Biochemist: The target is a putative endonuclease from Flavobacteriales: MFYTYIIFSKTLNKYYTGSCENIENRLNDHLNSRSTYTKAAKDWIIVHFETFDSRALAVKREMEIKKKKSRKYIEYLISQNSYD

The starting binder is a nanobody: QWQLVESGGGLVQAGGSLRLSCTASGFTLGSYSAGWYRQTAGNEREWVAWIQRGGGTLYADSVKGRFTISRDNAKNTVYLQMNSLKPEDTAVYYCAAFGYDEDLGEYTDYWGQGTPVTVSS

Here is the predicted structure of the unmutated complex.
Amino acid sequence: MFYTYIIFSKTLNKYYTGSCENIENRLNDHLNSRSTYTKAAKDWIIVHFETFDSRALAVKREMEIKKKKSRKYIEYLISQNSYD
Amino acid sequence: QWQLVESGGGLVQAGGSLRLSCTASGFTLGSYSAGWYRQTAGNEREWVAWIQRGGGTLYADSVKGRFTISRDNAKNTVYLQMNSLKPEDTAVYYCAAFGYDEDLGEYTDYWGQGTPVTVSS
């Protein structure tokens, strides 16, 4: 399985969107400041995820979310739990 | 006053089971996504399991098939049922939640204080 995910840092008051195959390793990298883009904080928490059958679909979804450049859109996804 | 309170931790032999509970006060946990993280002394914090507001669950590969996250909205509580425990599961387990805080008017997280779990060989 492949994943598109959103994490949040209260310290930075920011969301970050990513995609991965091994979500355990990827989330732990963020938690422990091992990812270049997210290493400015250590309080990252998962707030949304979507599951895909392929890496290409997960990356496409990640890029769709990033292209919105919209905090309101991210919070809309969170409020709807878009894969429930 | 908003808080999350964990309970159910303790000492157990390898192969045993524990059920952790995380009860919210001051907010309705059923409107939140929630989950469990753990941290060992001298080691990094690890994500363990997550349940989204709509019910979808996600597990770390290291706990799949052994741990189950669930919620009981009537009790304002999220559970982590931990079966087939191993010494490497020894850690302080933290409950976390994320959602819209009506008093703040924004999305935020809450964290519990942690409950220690020790698995002896």

Where do they meet?

Structural biologist: Numbering each chain sequentially, binder Trp50 and Leu58 in CDR2 and Phe98 in CDR3 cover a hydrophobic surface that includes target strand residues Phe8, Tyr15, Ile45, Ile46, Val47 and Phe49. The binder's framework also lies against the target helix spanning Ile23 to Asn32. All structures and binding changes here are predicted, not measured.

Biochemist: Each trial edits the best design so far, the template. The first pairs Ser33→Thr with Gly56→Asp. Ser33 grazes target Val47 and Asn81, and Gly56 grazes target Phe49. What is the expected outcome?

Structural biologist: Probably greatly diminished binding. No reliable pose emerges, so contacts cannot explain why.

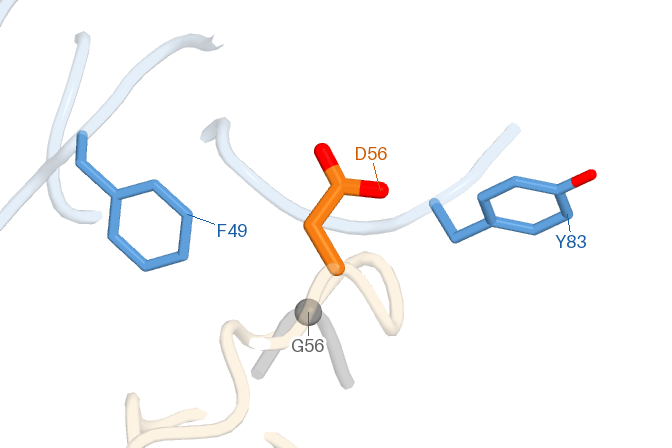
Gly56→Asp, with the old residue gray, the new one orange, and target Phe49 and Tyr83 blue. Here and below, any dashes link polar atoms that lie close in one sampled model; the description keeps to bonds found in a majority of the models.

Biochemist: Leu58 rests on target Tyr3, Ile23 and Phe49. Tyr107 contacts target Glu75 and Ile78, hydrogen-bonding to the former's backbone. Does Leu58→Asp with Tyr107→His enhance binding?

Structural biologist: No, predicted binding falls sharply, with no dependable pose. Burying aspartate's charge among hydrophobic residues is one plausible cost.

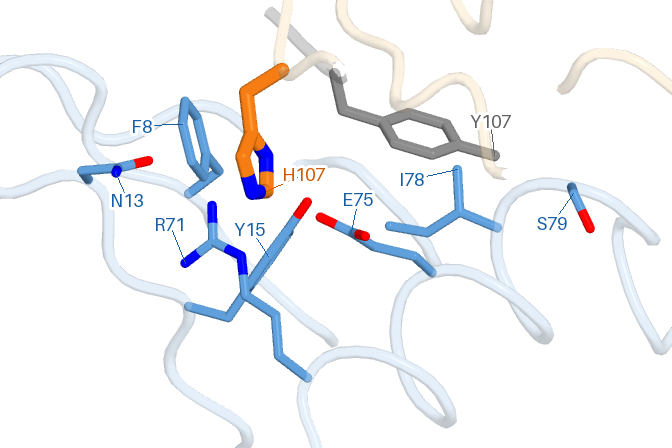
Tyr107→His with target Tyr15, Glu75 and Ile78.

Biochemist: Thr57 only brushes target Phe49. Is Thr57→Ala with Tyr107→Phe going to bind worse?

Structural biologist: Yes, it is predicted to. The pose is uncertain, and neither lost hydroxyl can be singled out.

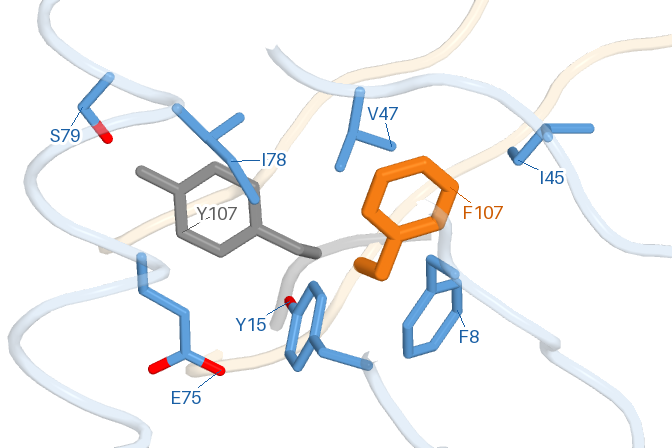
Tyr107→Phe with target Tyr15, Glu75 and Ile78.

Biochemist: Consider Tyr32→Lys, Gln52→Met, Thr108→Ser and Asp109→Tyr. Tyr32 has no stable contact, Gln52 hydrogen-bonds to target Phe49's backbone, and Thr108 grazes target Lys10, Asp109's salt-bridge partner. Is this a gain-of-binding variant?

Structural biologist: Yes, it gains predicted binding and becomes the template. Tyr109 lies against target Phe8, Lys10, Asp43 and Ile45, hydrogen-bonding to Asp43 and, through backbone, Lys10. Ser108 also bonds to that lysine. Met52 touches target Phe49 without the hydrogen bond, and Lys32 stays free. Broader aromatic packing may outweigh the lost salt bridge, though no edit is isolated.

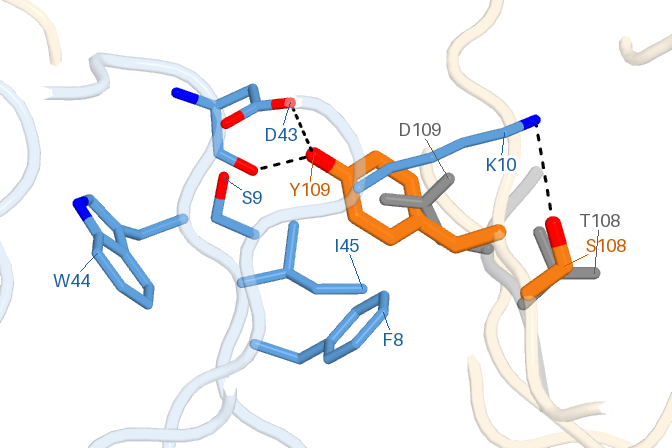
Asp109→Tyr and Thr108→Ser with target Phe8, Lys10, Asp43 and Ile45.

Biochemist: Phe98 now sits among target Phe8, Tyr15, Ile45, Val47 and Ile78. Does Phe98→Leu, with the reversal Ser108→Thr, improve binding?

Structural biologist: No, it makes modelled binding worse. Leu98 keeps only target Val47, and Thr108 loses the hydrogen bond to target Lys10. Leucine seems too small for this pocket.

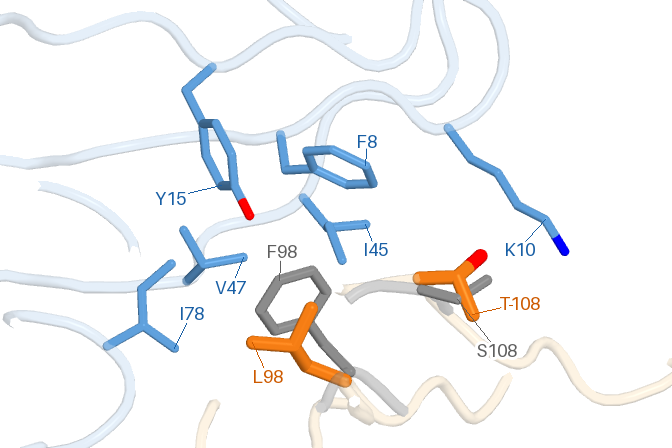
Phe98→Leu and Ser108→Thr with target Phe8, Lys10, Tyr15 and Val47.

Biochemist: Arg53 bonds to target Ser79's backbone, while Gly54 and Gly56 skim target Tyr83. What is expected from Arg53→Tyr, Gly54→Leu and Gly56→Ala, plus Tyr109→Phe beside target Asp43?

Structural biologist: Probably unchanged binding, so the template stays. Tyr53 disengages, Leu54 reaches target Ser82 and Tyr83, and Phe109 retains target Phe8, Lys10 and Ile45 without hydrogen bonds. The ring at 109 may matter more than the hydroxyl, unless the other edits compensate.

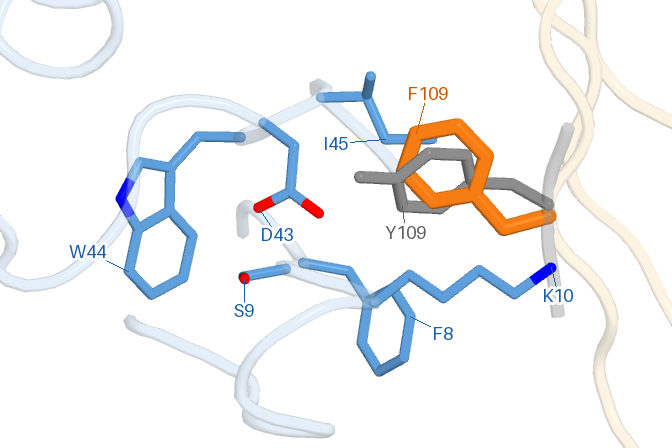
Tyr109→Phe with target Phe8, Lys10, Asp43 and Ile45.

Biochemist: Gly56 is again beside target Tyr83, and Glu106 has no lasting contact. Does Gly56→Asn with Glu106→Gln enhance binding?

Structural biologist: Yes, it enhances predicted binding, and both edits join the template. Asn56 merely brushes target Phe49, Gln106 grazes target Asn13, and Ser108 loses its hydrogen bond, so the contacts leave this gain unexplained.

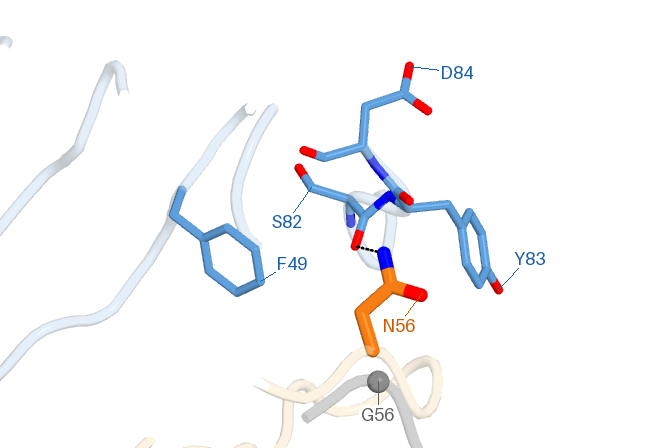
Gly56→Asn with target Phe49, Ser82 and Tyr83.

Biochemist: Here Arg53 touches target Asn81, Phe98 fills its pocket, and Tyr107 leans on target Glu75 and Ile78. Is a variant with Arg53→Trp, Phe98→Tyr and Tyr107→Ile going to bind worse?

Structural biologist: No, about equally in the predictions, and the template stands. Tyr98 keeps the pocket contacts and hydrogen-bonds to target Tyr15. Trp53 moves to target Ser82, and Ile107 to target Phe8. The pocket apparently accepts either six-membered ring.

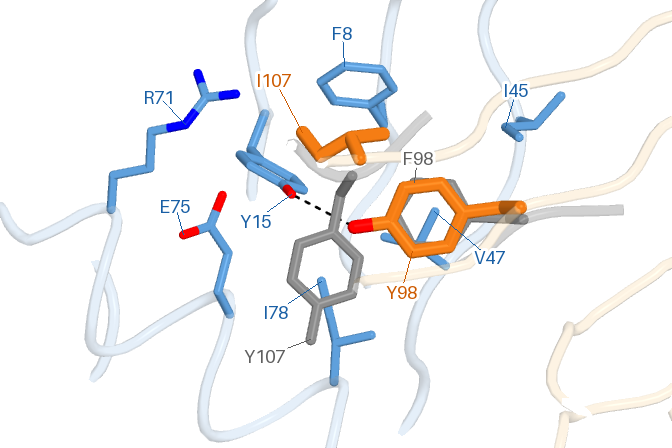
Phe98→Tyr and Tyr107→Ile with target Phe8, Tyr15, Val47 and Ile78.

Biochemist: Asn56 skims target Phe49, while Ser108 and Tyr109 adjoin target Phe8 and Lys10. Should Asn56→Tyr, Ser108→Lys and Tyr109→Arg together count as a gain?

Structural biologist: No, the computed loss of binding is large, with no trustworthy pose. Removing the ring at 109 and crowding positive charges near target Lys10 could both hurt.

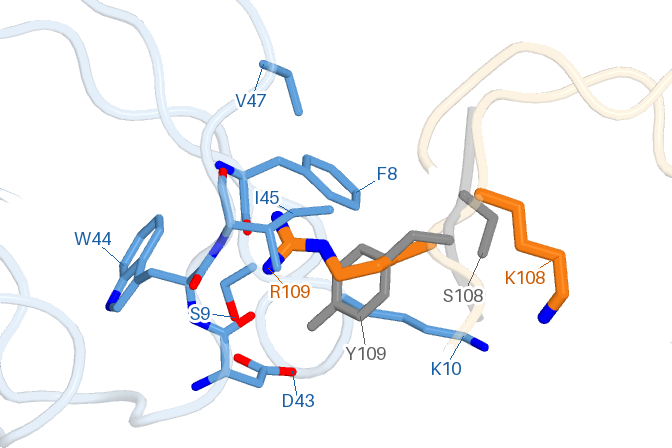
Tyr109→Arg and Ser108→Lys with target Phe8, Lys10 and Asp43.

Biochemist: Back at the positions facing target Asn81, the pocket and Glu75, does combining Arg53→Tyr, Phe98→Trp and Tyr107→Ile improve binding?

Structural biologist: No, predicted binding worsens. Trp98 contacts target Ile46 and Val47, bonding to the latter's backbone, but abandons target Phe8, Ile45 and Ile78. Tyr53 and Ile107 each appear in neutral variants, so tryptophan's bulk is the likelier problem.

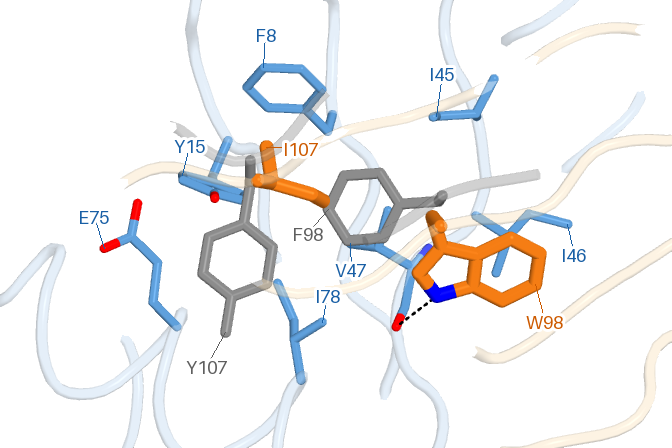
Phe98→Trp and Tyr107→Ile with target Phe8, Ile46, Val47 and Ile78.

Biochemist: Gly54 grazes target Asn81 and Tyr83, Leu58 covers target Tyr3, Ile23 and Phe49, and Tyr107 meets target Glu75 and Ile78. What should we expect from Gly54→Gln, Leu58→Trp and Tyr107→Leu?

Structural biologist: Probably diminished binding. Leu107 keeps those partners, but Trp58 trades target Tyr3 for Glu24 and Ile46. The binder shifts, losing framework hydrogen bonds to target Ile46 and Asn32. The larger ring may be pushing it out of place.

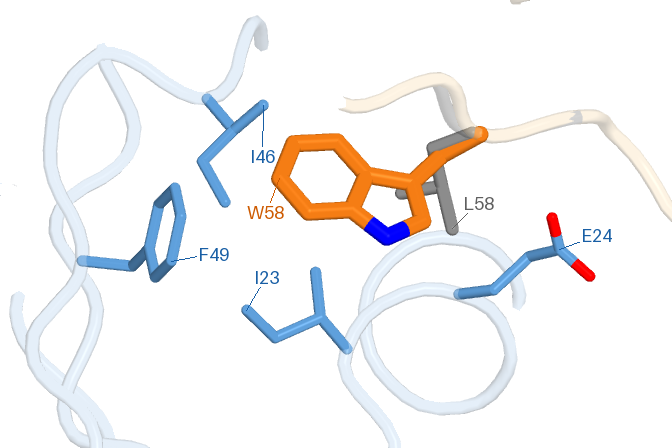
Leu58→Trp with target Ile23, Glu24, Ile46 and Phe49.

Biochemist: Leu58 and Phe98 both occupy hydrophobic patches. Does Leu58→Tyr with Phe98→Gln enhance binding?

Structural biologist: No, it greatly reduces modelled binding. Tyr58 holds only target Phe49, and Gln98 only target Ile45 and Val47. Thinner packing at both patches probably accounts for it.

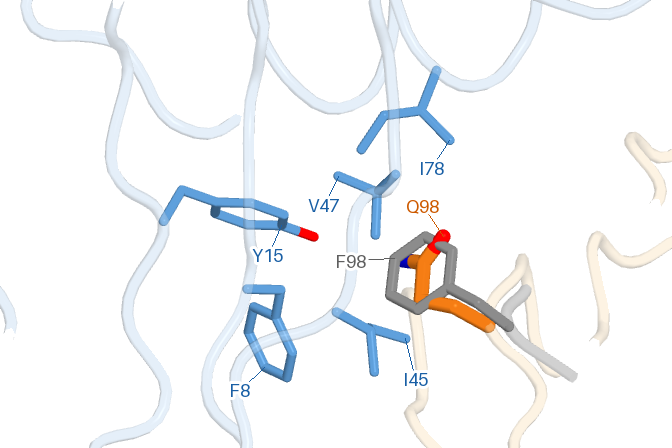
Phe98→Gln with target Phe8, Ile45, Val47 and Ile78.

Biochemist: Leu29 and Asp103 lack stable contacts, Tyr107 lies on target Glu75 and Ile78, and Ser108 brushes target Phe8 and Lys10. Will a variant with Leu29→Phe, Asp103→Glu, Tyr107→Phe and Ser108→Thr bind worse?

Structural biologist: No, it is predicted to bind about equally, so the template remains. The contacts are unchanged, suggesting that Tyr107's hydroxyl is dispensable in this template.

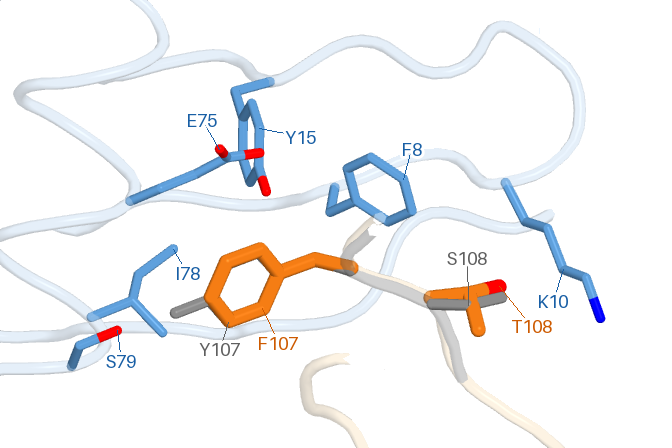
Tyr107→Phe and Ser108→Thr with target Lys10, Glu75 and Ile78.

Biochemist: Phe98 and Tyr107 share target Ile78. Should Phe98→Leu with Tyr107→Asn be considered a gain-of-binding variant?

Structural biologist: No, it loses predicted binding. Leu98 again keeps only target Val47, and Asn107 just skims target Tyr15, Glu75 and Ser79. An underfilled pocket would fit both Leu98 trials.

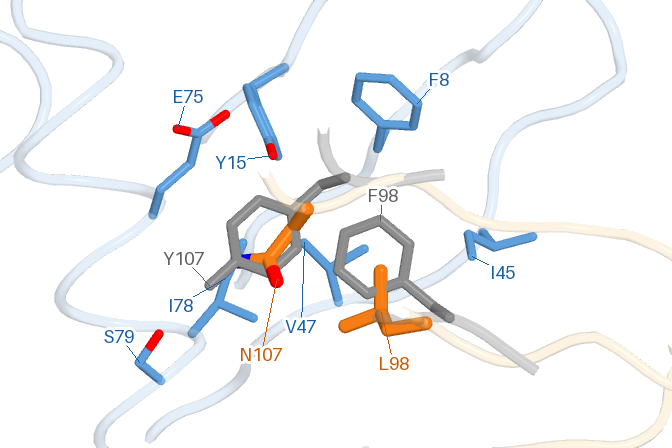
Phe98→Leu and Tyr107→Asn with target Tyr15, Val47, Glu75 and Ile78.

Biochemist: Leu29 remains free, Arg53 touches target Asn81, and Tyr107 rests on target Glu75 and Ile78. Does combining Leu29→Asn, Arg53→Leu and Tyr107→Asn improve binding?

Structural biologist: Yes, computed binding improves, making this the template. Asn29 stays free and Leu53 keeps target Asn81. With Phe98 present, Asn107's amide hydrogen-bonds to target Tyr15 and Glu75. Binder Lys32 now bonds to target Ser79, and binder Ser33 to target Val47's backbone. These polar contacts may outweigh backbone bonds lost elsewhere, though the edits cannot be separated.

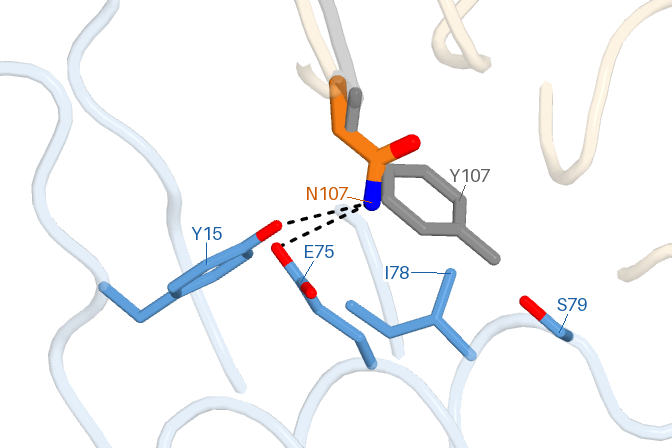
Tyr107→Asn with target Tyr15, Glu75, Ile78 and Ser79.

Biochemist: Ser33 holds that backbone bond, and Trp50 covers target Ile46, Val47 and Phe49. What is expected from Ser33→Tyr with Trp50→Met?

Structural biologist: Probably much weaker binding. Tyr33 touches target Ile46 and Val47 without the bond, Met50 misses target Val47, and binder Lys32 releases target Ile78 and Ser79. Added bulk at 33 and a missing ring at 50 may both spoil the fit.

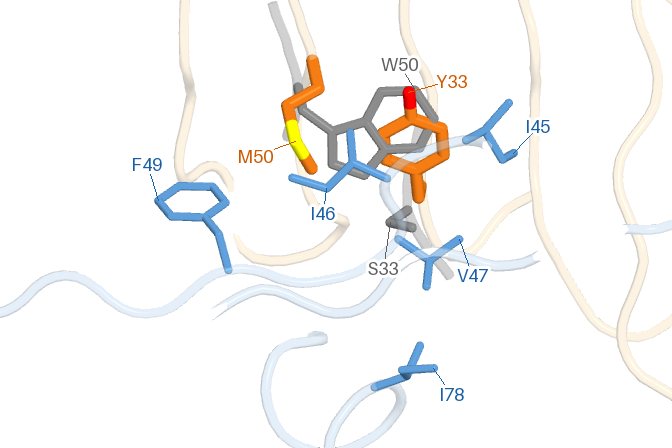
Trp50→Met and Ser33→Tyr with target Ile46, Val47 and Phe49.

Biochemist: Which design is best overall?

Structural biologist: The template carrying Leu29→Asn, Tyr32→Lys, Gln52→Met, Arg53→Leu, Gly56→Asn, Glu106→Gln, Tyr107→Asn, Thr108→Ser and Asp109→Tyr. It is predicted to bind far better than the start, with moderate confidence in its interface.

Its sequence is: QWQLVESGGGLVQAGGSLRLSCTASGFTNGSKSAGWYRQTAGNEREWVAWIMLGGNTLYADSVKGRFTISRDNAKNTVYLQMNSLKPEDTAVYYCAAFGYDEDLGQNSYYWGQGTPVTVSS

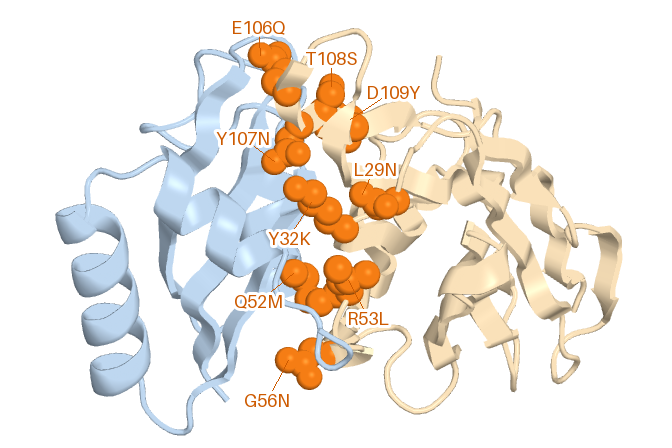
The final complex, with the target pale blue, the binder pale orange and side chains that differ from the start as orange spheres.

Biochemist: So what does this target want from a binder?

Structural biologist: The predictions favor a closely fitted hydrophobic core: phenylalanine or tyrosine at binder position 98, an aromatic ring at 109 over target Phe8 and Ile45, and leucine at 58. They favor keeping binder Trp50 and the small Ser33 along the target strand, while framework Tyr37 and Trp47, never edited, contact the helix.

Around that core, the favored design makes hydrogen bonds from binder Lys32, Gln106 and Asn107 to target Ser79, Asn13, Tyr15 and Glu75. Binder positions 29 and 53 look permissive.

The predictions disfavor leucine, glutamine or tryptophan at 98, aspartate or large rings at 58, positive charges beside target Lys10, and Tyr33 paired with Met50. Every trial combines edits, so each single-position preference remains an inference.